# Mutating a minibinder against a Hungatella hathewayi carrier domain protein

A lone tryptophan, the only one in the target sequence, sat in a loop at the binding site. The target was a carrier domain-containing protein from Hungatella hathewayi, possibly just one domain of it, and the binder was an 87-residue, three-helix minibinder.

Target sequence: MRVKEIKEGEVVMIVDELIRNNEKAALLLSEIKNLPREQLTVENLLPLLRQVVQLKLMTTDDTVTDLKKLIIQSIRLQDIRMQNLSKELIQQQLQKQDCHRTSLIAHKKVLLVLFLEQELGVTLSDDEAVDAWTIEELAKVLVLHLKGEGIHGH

Starting binder: MILDGFSPEEKSQILLNLYFGQAEKYVDNFEDMTEEELEKDLDFMVKNFGDYFIVSNGTDDEEKKEERKKRLKRRLKYFYKKEKKKQ

The two are predicted to dock like this:
Amino acid sequence: MRVKEIKEGEVVMIVDELIRNNEKAALLLSEIKNLPREQLTVENLLPLLRQVVQLKLMTTDDTVTDLKKLIIQSIRLQDIRMQNLSKELIQQQLQKQDCHRTSLIAHKKVLLVLFLEQELGVTLSDDEAVDAWTIEELAKVLVLHLKGEGIHGH
Amino acid sequence: MILDGFSPEEKSQILLNLYFGQAEKYVDNFEDMTEEELEKDLDFMVKNFGDYFIVSNGTDDEEKKEERKKRLKRRLKYFYKKEKKKQ
């Protein structure tokens, strides 16, 4: 019982942090969406987008712009936080399904881009969404779409 | 859902572990996946965890949630097919 009680408190704290981080990230993206057109530049988006990525990935590393490295850092940091949670019950459920072989990196990457598209009201092409692996590359593509100059501009 | 037999706390624990744990184990497994295995895995992830990762300010209706789930599945399929071509 005491181990379950400790795990309950930690899970609640992590879930609450995720919710707060999503709310903060959405506010930052609303700020980007509301920039005057002449201020929609990669230079102006980068500091806001970096904060969004840090919030969504629950990382504080501000020296890395490579999204794959940031996602791996995020996964490893949160795995340490979850060491006190029971993994036996979770693994029993996963073993009932033959389908848990897809990369968590891919899931987090695709979810990050979908969140950006949702909050900014833009739709990137599949190539743009998959090929952007730095925060600057994301900013370049997002600026084009926010100005109506993206692939769907016709 | 596979998680229906669990309390709300256990569901949160499982989702956090799937989202944040075991990443290195899964990174190398997609190379061996057939298209059928990929489809099954994506359907499982979208069905069981799609709502968890689409946390919003609570303004979305069910139609918007389903559209995001369809885009999630499509983008993941695109991602994996592109990654396999790099090999």

Nothing was assayed, so every structure and every effect on binding was a model's prediction. Each candidate was made by mutating the parent, the best binder up to that point, and was compared with it.

## Ala23Lys

I'd call Ala23Lys a predicted winner for binding, and it became the parent. The loop alanine had rested against target Ile75 and Leu104, whereas the lysine found no lasting partner. The pose shifted, bringing binder Tyr26 onto target Ile75 and letting binder Asp28 hydrogen-bond to the backbone of target Ser103. The benefit probably came from this rearrangement.

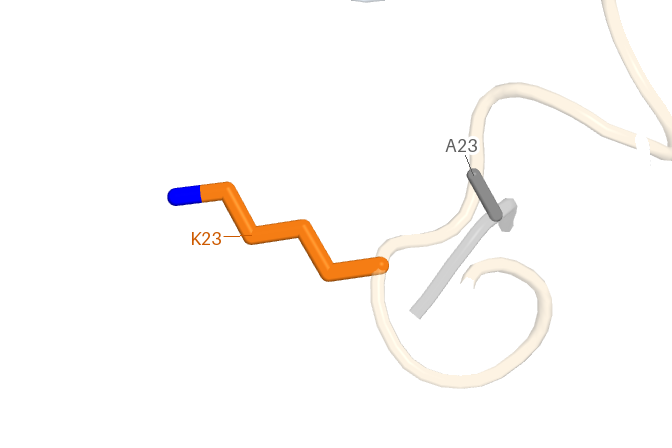
Ala23Lys, with the old binder overlaid on the new pose, the old side chain gray and the new one orange; target residues, blue in the close-ups, are too distant to appear here. Throughout, dashed lines are the polar contacts of just the one model drawn; some don't hold up in repeat predictions, and the text doesn't count them.

## Gln13Leu + Leu18Ala

With Gln13Leu + Leu18Ala present, the binder's hold was predicted to tighten greatly, and both were carried forward. In helix 1, position 13 moved from target Leu18 to Ile14 and Met82, nonpolar partners well suited to leucine. The smaller residue at 18 left target Met82 and Leu85, kept Ile90 and met Lys87. Elsewhere, binder Tyr52 gained a hydrogen bond to target Gln78, and binder Phe53 reached target Leu104. Neither mutation could be credited alone.

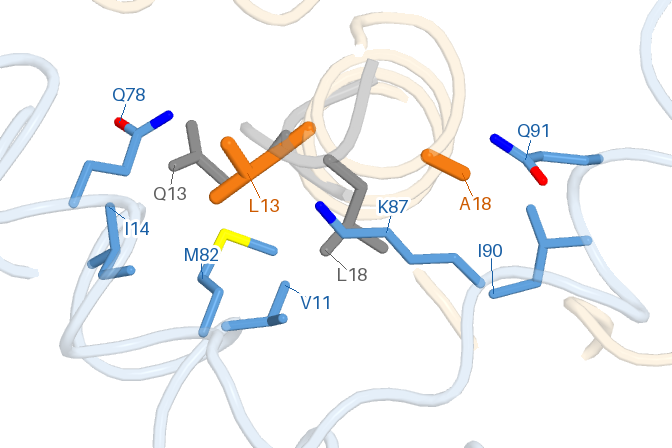
Gln13Leu + Leu18Ala, with the old binder overlaid on the new pose, near target Ile14, Met82, Lys87 and Ile90.

## Asp41Glu

Modelling Asp41Glu suggested far poorer binding, so the parent stayed. The helix 2 aspartate had hydrogen-bonded to both the side chain and backbone of target Thr102. Glutamate bonded to the backbone of target Arg101 and Thr102 but lost the side-chain bond, and the pose shifted. The charge was unchanged, so one extra methylene apparently spoiled the fit to this loop.

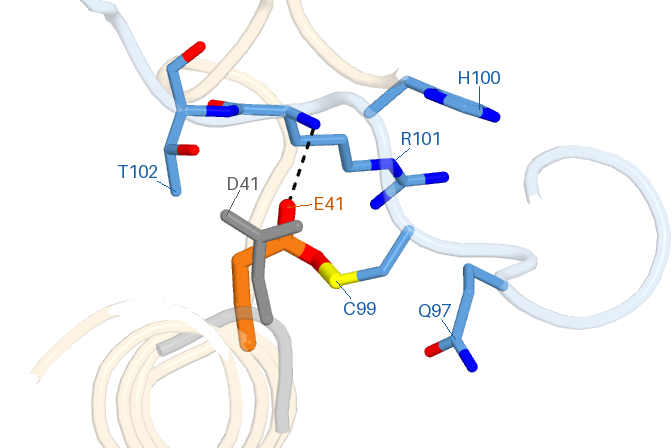
Asp41Glu beside target Cys99, Arg101 and Thr102.

## Lys25Tyr + Tyr80Phe

If Lys25Tyr + Tyr80Phe was made, predicted binding was far poorer, and the pair was dropped. The loop lysine had lain along target Ile75 and Leu104, formed a salt bridge with Asp79 and shared a backbone hydrogen bond with Leu104. Tyrosine only grazed target Ser103 and Leu104. In helix 3, Phe80 lacked the hydroxyl that had bonded to the target's Ser103 backbone. The pose also moved, and either mutation could have been responsible.

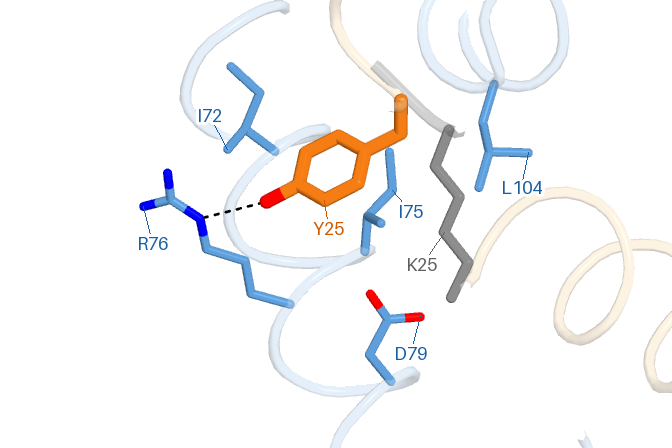
Lys25Tyr with target Ile75, Asp79 and Leu104.

## Asn57Trp + Leu72Trp

I'd call Asn57Trp + Leu72Trp neutral for predicted binding, which left the parent in place. Position 57, in helix 2, extended its reach from target Phe115 to Leu111 and Leu114. Position 72, in helix 3, gave up target Val110 and Leu114, kept Leu111 and hydrogen-bonded to His107. Gains and losses on this hydrophobic helix may have cancelled.

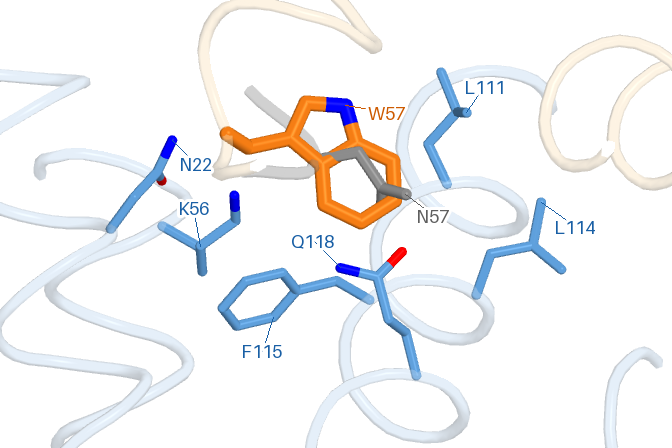
Asn57Trp with target Leu111, Leu114 and Phe115.

## Lys25Tyr + Ser56Val

With Lys25Tyr + Ser56Val present, the hold was expected to loosen greatly, and neither was kept. Val56, in helix 2, added contact with target Leu18 and a backbone hydrogen bond with Asn22. Tyr25 lay against target His100, abandoning all the lysine's partners. Both candidates with this tyrosine fared badly, suggesting that the site favored a flexible, positive side chain able to reach target Asp79.

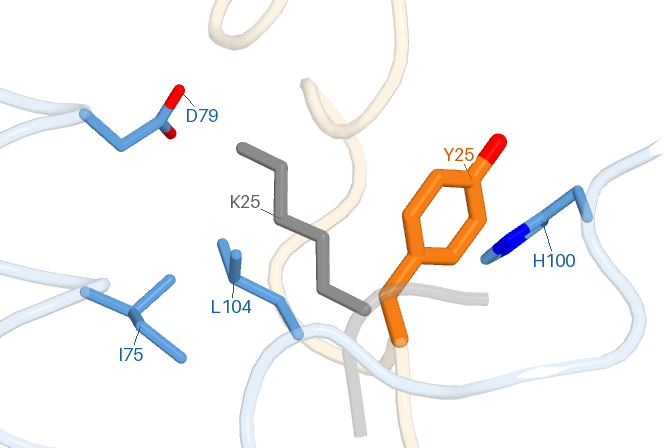
Lys25Tyr with target Ile75, Asp79, His100 and Leu104.

## Leu13Phe + Leu16Ile

Modelling Leu13Phe + Leu16Ile pointed to poorer binding, and the parent stood. Phe13 kept target Ile14 and Met82 and added Val15, but Ile16, also in helix 1, lost leucine's contact with target Leu104. Binder Tyr52 and Phe53 came away from target Gln78 and Leu104, respectively. Ring bulk or branching near the backbone may have disturbed the fit.

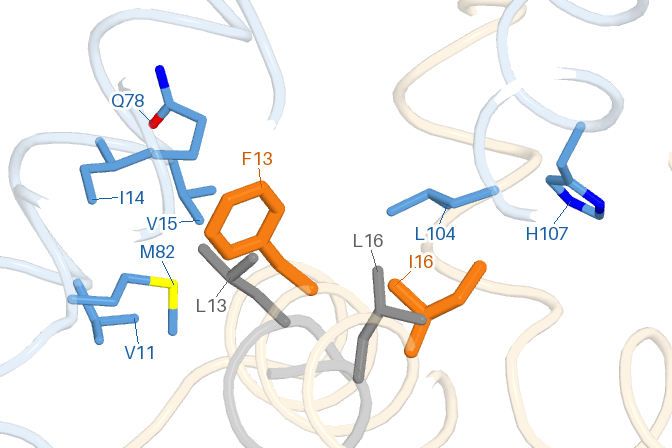
Leu13Phe + Leu16Ile with target Ile14, Val15, Met82 and Leu104.

## Leu16Met

If Leu16Met was made, predicted binding was comparable, so the parent kept its leucine. Methionine touched target Leu104 just as leucine had. A flexible nonpolar chain of similar size seemed an adequate substitute.

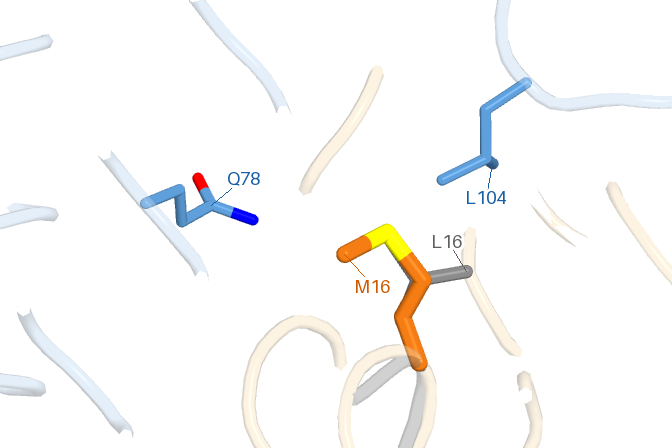
Leu16Met near target Gln78 and Leu104.

## Tyr80Phe

I'd call Tyr80Phe alone neutral for modelled binding, and it was not adopted. The ring still sat against target Thr102 and Ala106, so the lost hydrogen bond to the Ser103 backbone appeared dispensable. This pointed to Lys25Tyr as the main liability in their earlier pairing.

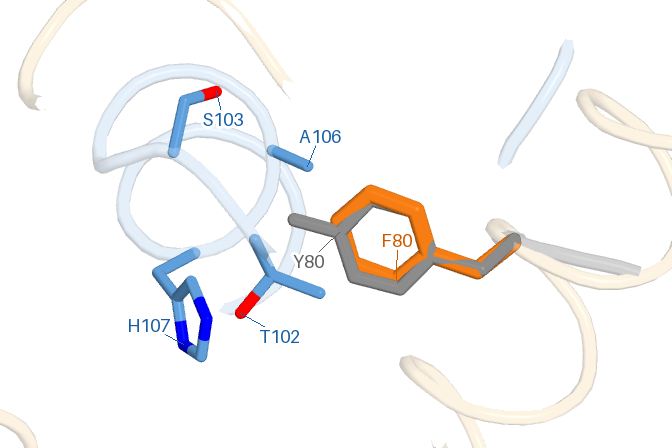
Tyr80Phe with target Thr102, Ser103 and Ala106.

## Phe20Tyr + Gly58Met

With Phe20Tyr + Gly58Met present, the predicted hold loosened sharply, and the candidate was discarded. Tyr20, in helix 1, kept target Leu104 and added Ser103. In the loop after helix 2, Met58 only brushed target Asn22, as glycine had, along with Gln118. These contacts did not explain the drop, although binder Asp28 lost its bond to the target's Ser103 backbone. Losing glycine's backbone freedom may have mattered.

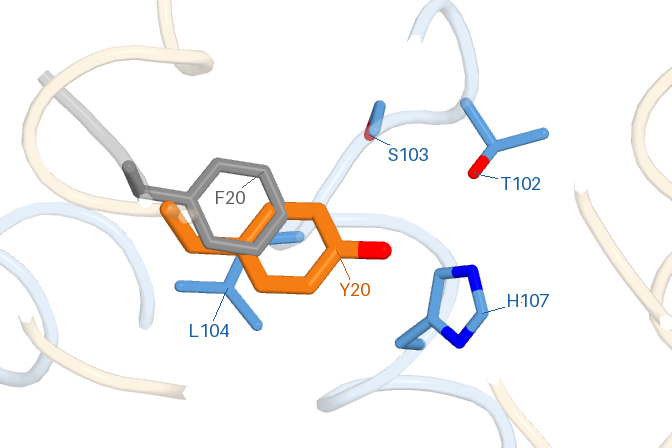
Phe20Tyr, with the old binder overlaid on the new pose, near target Ser103 and Leu104.

## Leu42Arg + Asn57Tyr

Modelling Leu42Arg + Asn57Tyr indicated much poorer binding, so the parent was retained. Leu42, in helix 2, had lightly touched target Thr102 and His107, while arginine made no stable contact. Tyr57 kept target Phe115 and added Gln118. The pose shifted, pulling binder Glu10 off target Val11, Val12 and Val15. Since tryptophan had been tolerated at 57 in another pair, bulk there seemed an insufficient explanation, and the new charge at 42 was a plausible suspect.

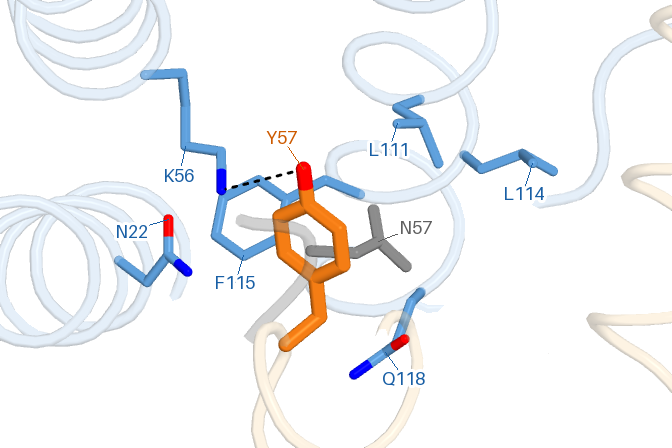
Asn57Tyr with target Phe115 and Gln118.

## Leu72Ile + Phe79Lys

If Leu72Ile + Phe79Lys was made, binding was expected to be poorer, and both were set aside. Ile72 preserved leucine's contacts with target Val110, Leu111 and Leu114. Further along helix 3, Phe79 had met target Ala106, Val130 and Trp133, the lone tryptophan. Lysine reached Ala106 and Val130 but not Trp133. Placing a charge in this nonpolar patch was the likelier cost.

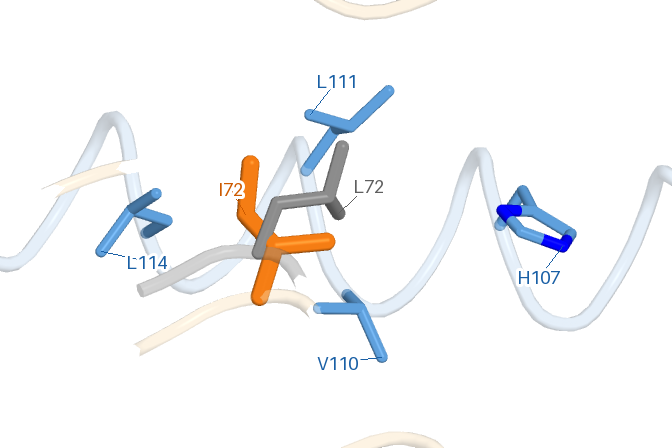
Leu72Ile with target Val110, Leu111 and Leu114.

## Gly58Asn + Arg75His

I'd call Gly58Asn + Arg75His a heavy loser for predicted binding, and it was rejected. Asn58 had no persistent target contact. Arg75, in helix 3, had formed salt bridges with target Glu117 and Asp126. The shorter, mostly neutral histidine still touched target Val110 and Ala129 but replaced those bridges with a hydrogen bond to Asp126. Lost charge pairing was a reasonable explanation, though the glycine was also gone again.

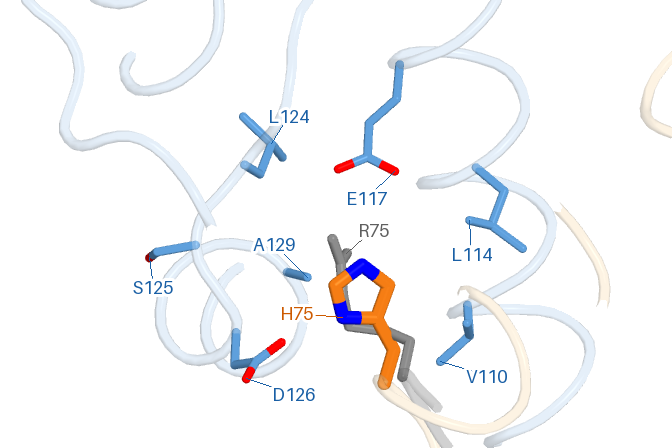
Arg75His with target Val110, Glu117, Asp126 and Ala129.

## Glu37Gln + Phe79Val

With Glu37Gln + Phe79Val present, the hold was predicted to weaken greatly, leaving the parent unchanged. Neither residue at 37, in helix 2, engaged the target consistently. Val79 retained only target Val130, apparently too short to reach Ala106 and Trp133. Binder Asp28 and Asn29 also lost their bonds to the target backbone.

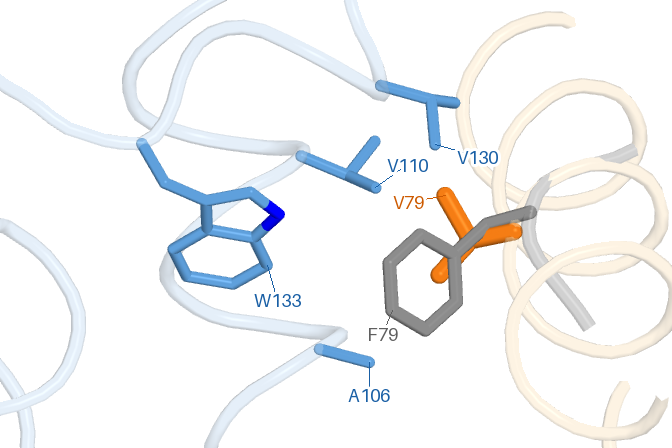
Phe79Val with target Ala106, Val130 and Trp133.

## Phe79Ala

Modelling Phe79Ala suggested far weaker binding, and phenylalanine stayed. Alanine likewise touched only target Val130, and the pose shifted. This single mutation isolated the position's importance. Lysine, valine and alanine had all lost target Trp133, consistent with a need for a large nonpolar ring.

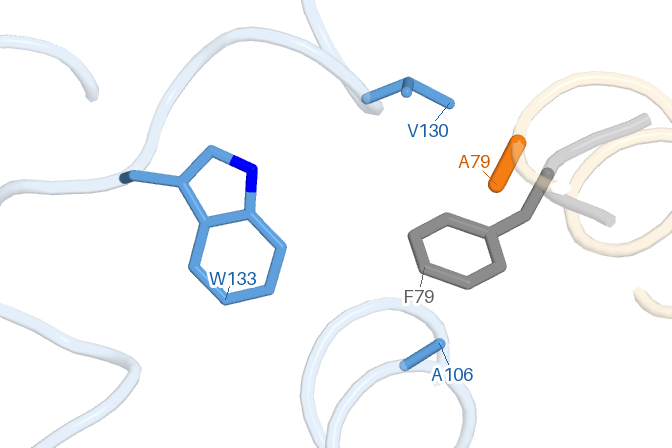
Phe79Ala with target Ala106, Val130 and Trp133.

## Leu13Trp + Arg68Thr

If Leu13Trp + Arg68Thr was made, modelled binding was poorer, and the pair was not kept. Trp13 added target Gln78 to Ile14 and Met82, while Thr68, in helix 3, lost arginine's hydrogen bond to target Gln118. As with Phe13, binder Tyr52 and Phe53 lost their contacts with target Gln78 and Leu104. The repetition suggested that rings at 13 crowded the neighborhood.

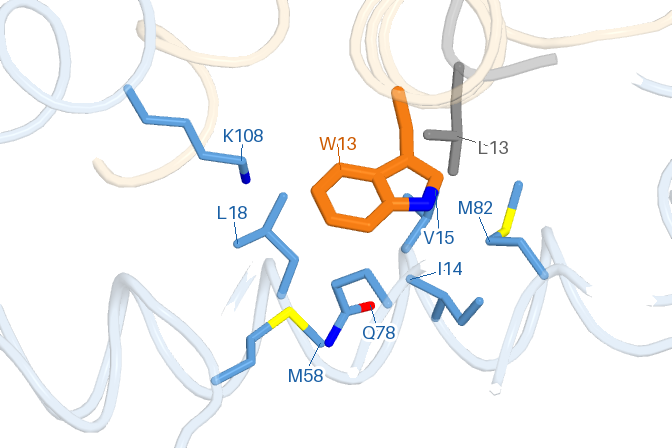
Leu13Trp with target Ile14, Gln78 and Met82.

## Leu16Val + Arg75Met

I'd call Leu16Val + Arg75Met a predicted loser for binding, so the parent remained. Val16 still reached target Leu104. Met75 lay against target Val110, Leu114 and Ala129 but could not form salt bridges with Glu117 or Asp126. As with histidine, nonpolar contact seemed not to replace the charge, though valine may have contributed.

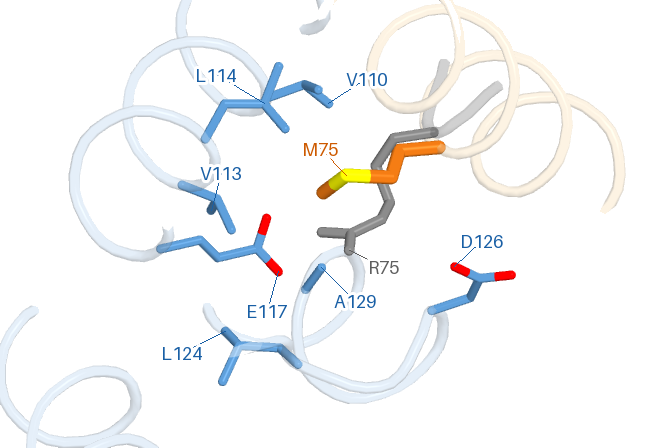
Arg75Met with target Val110, Leu114, Glu117, Asp126 and Ala129.

## Phe30Val + Asn57Leu

With Phe30Val + Asn57Leu present, the hold was predicted to tighten, and this candidate became the parent. Loop residue Phe30 had lacked a regular target partner, and valine only skimmed target Arg101 and Thr102. Leu57 added target Leu111 and Leu114 to Phe115, plus a backbone hydrogen bond with Gln118, while binder Arg68 lost its own bond to that residue. Leucine plausibly suited this hydrophobic patch, but Trp57 had reached the same patch without a net gain, so the credit belonged to the pair.

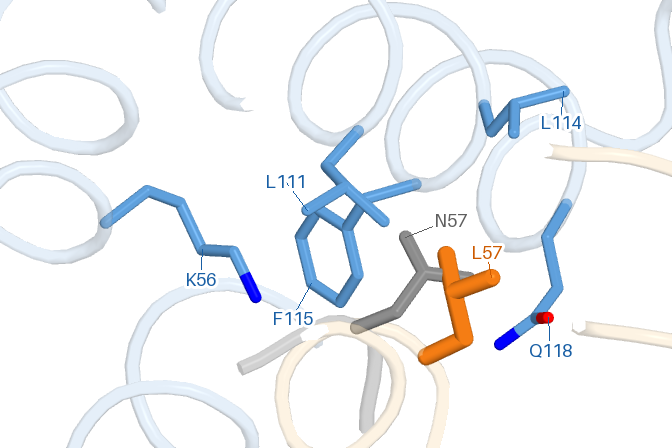
Asn57Leu with target Leu111, Leu114, Phe115 and Gln118.

## What the target wanted from a binder

The best design carried Gln13Leu + Leu18Ala + Ala23Lys + Phe30Val + Asn57Leu. It was predicted to bind far better than the starting binder, with a confidently modelled interface.

Final binder: MILDGFSPEEKSLILLNAYFGQKEKYVDNVEDMTEEELEKDLDFMVKNFGDYFIVSLGTDDEEKKEERKKRLKRRLKYFYKKEKKKQ

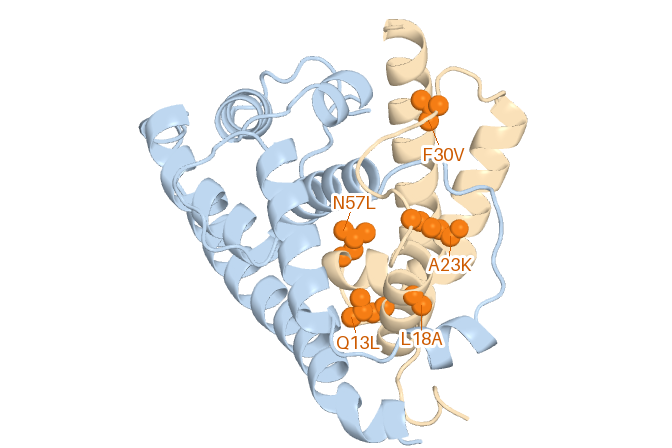
The final complex, with the target pale blue, the binder pale orange and side chains that differ from the start as orange spheres.

The predictions favored nonpolar side chains of the proper size on the hydrophobic patches. Binder Phe79 met target Trp133, binder Leu57 and Leu72 covered target Leu111 and Leu114, and binder Leu13, introduced with Ala18, fitted against target Ile14 and Met82. Leucine or methionine served at binder position 16, and either tyrosine or phenylalanine at 80.

They also favored polar groups with matching charge and reach: binder Lys25 for target Asp79, binder Arg75 for target Glu117 and Asp126, and the short binder Asp41 for target Thr102. Lysine at binder position 23 appeared to help indirectly.

The clearest changes to avoid were removing the ring at binder position 79 and lengthening Asp41. On evidence from paired mutations, the predictions also disfavored tyrosine at 25, loss of charge at 75, aromatic rings at 13, beta-branched residues at 16 and replacement of Gly58.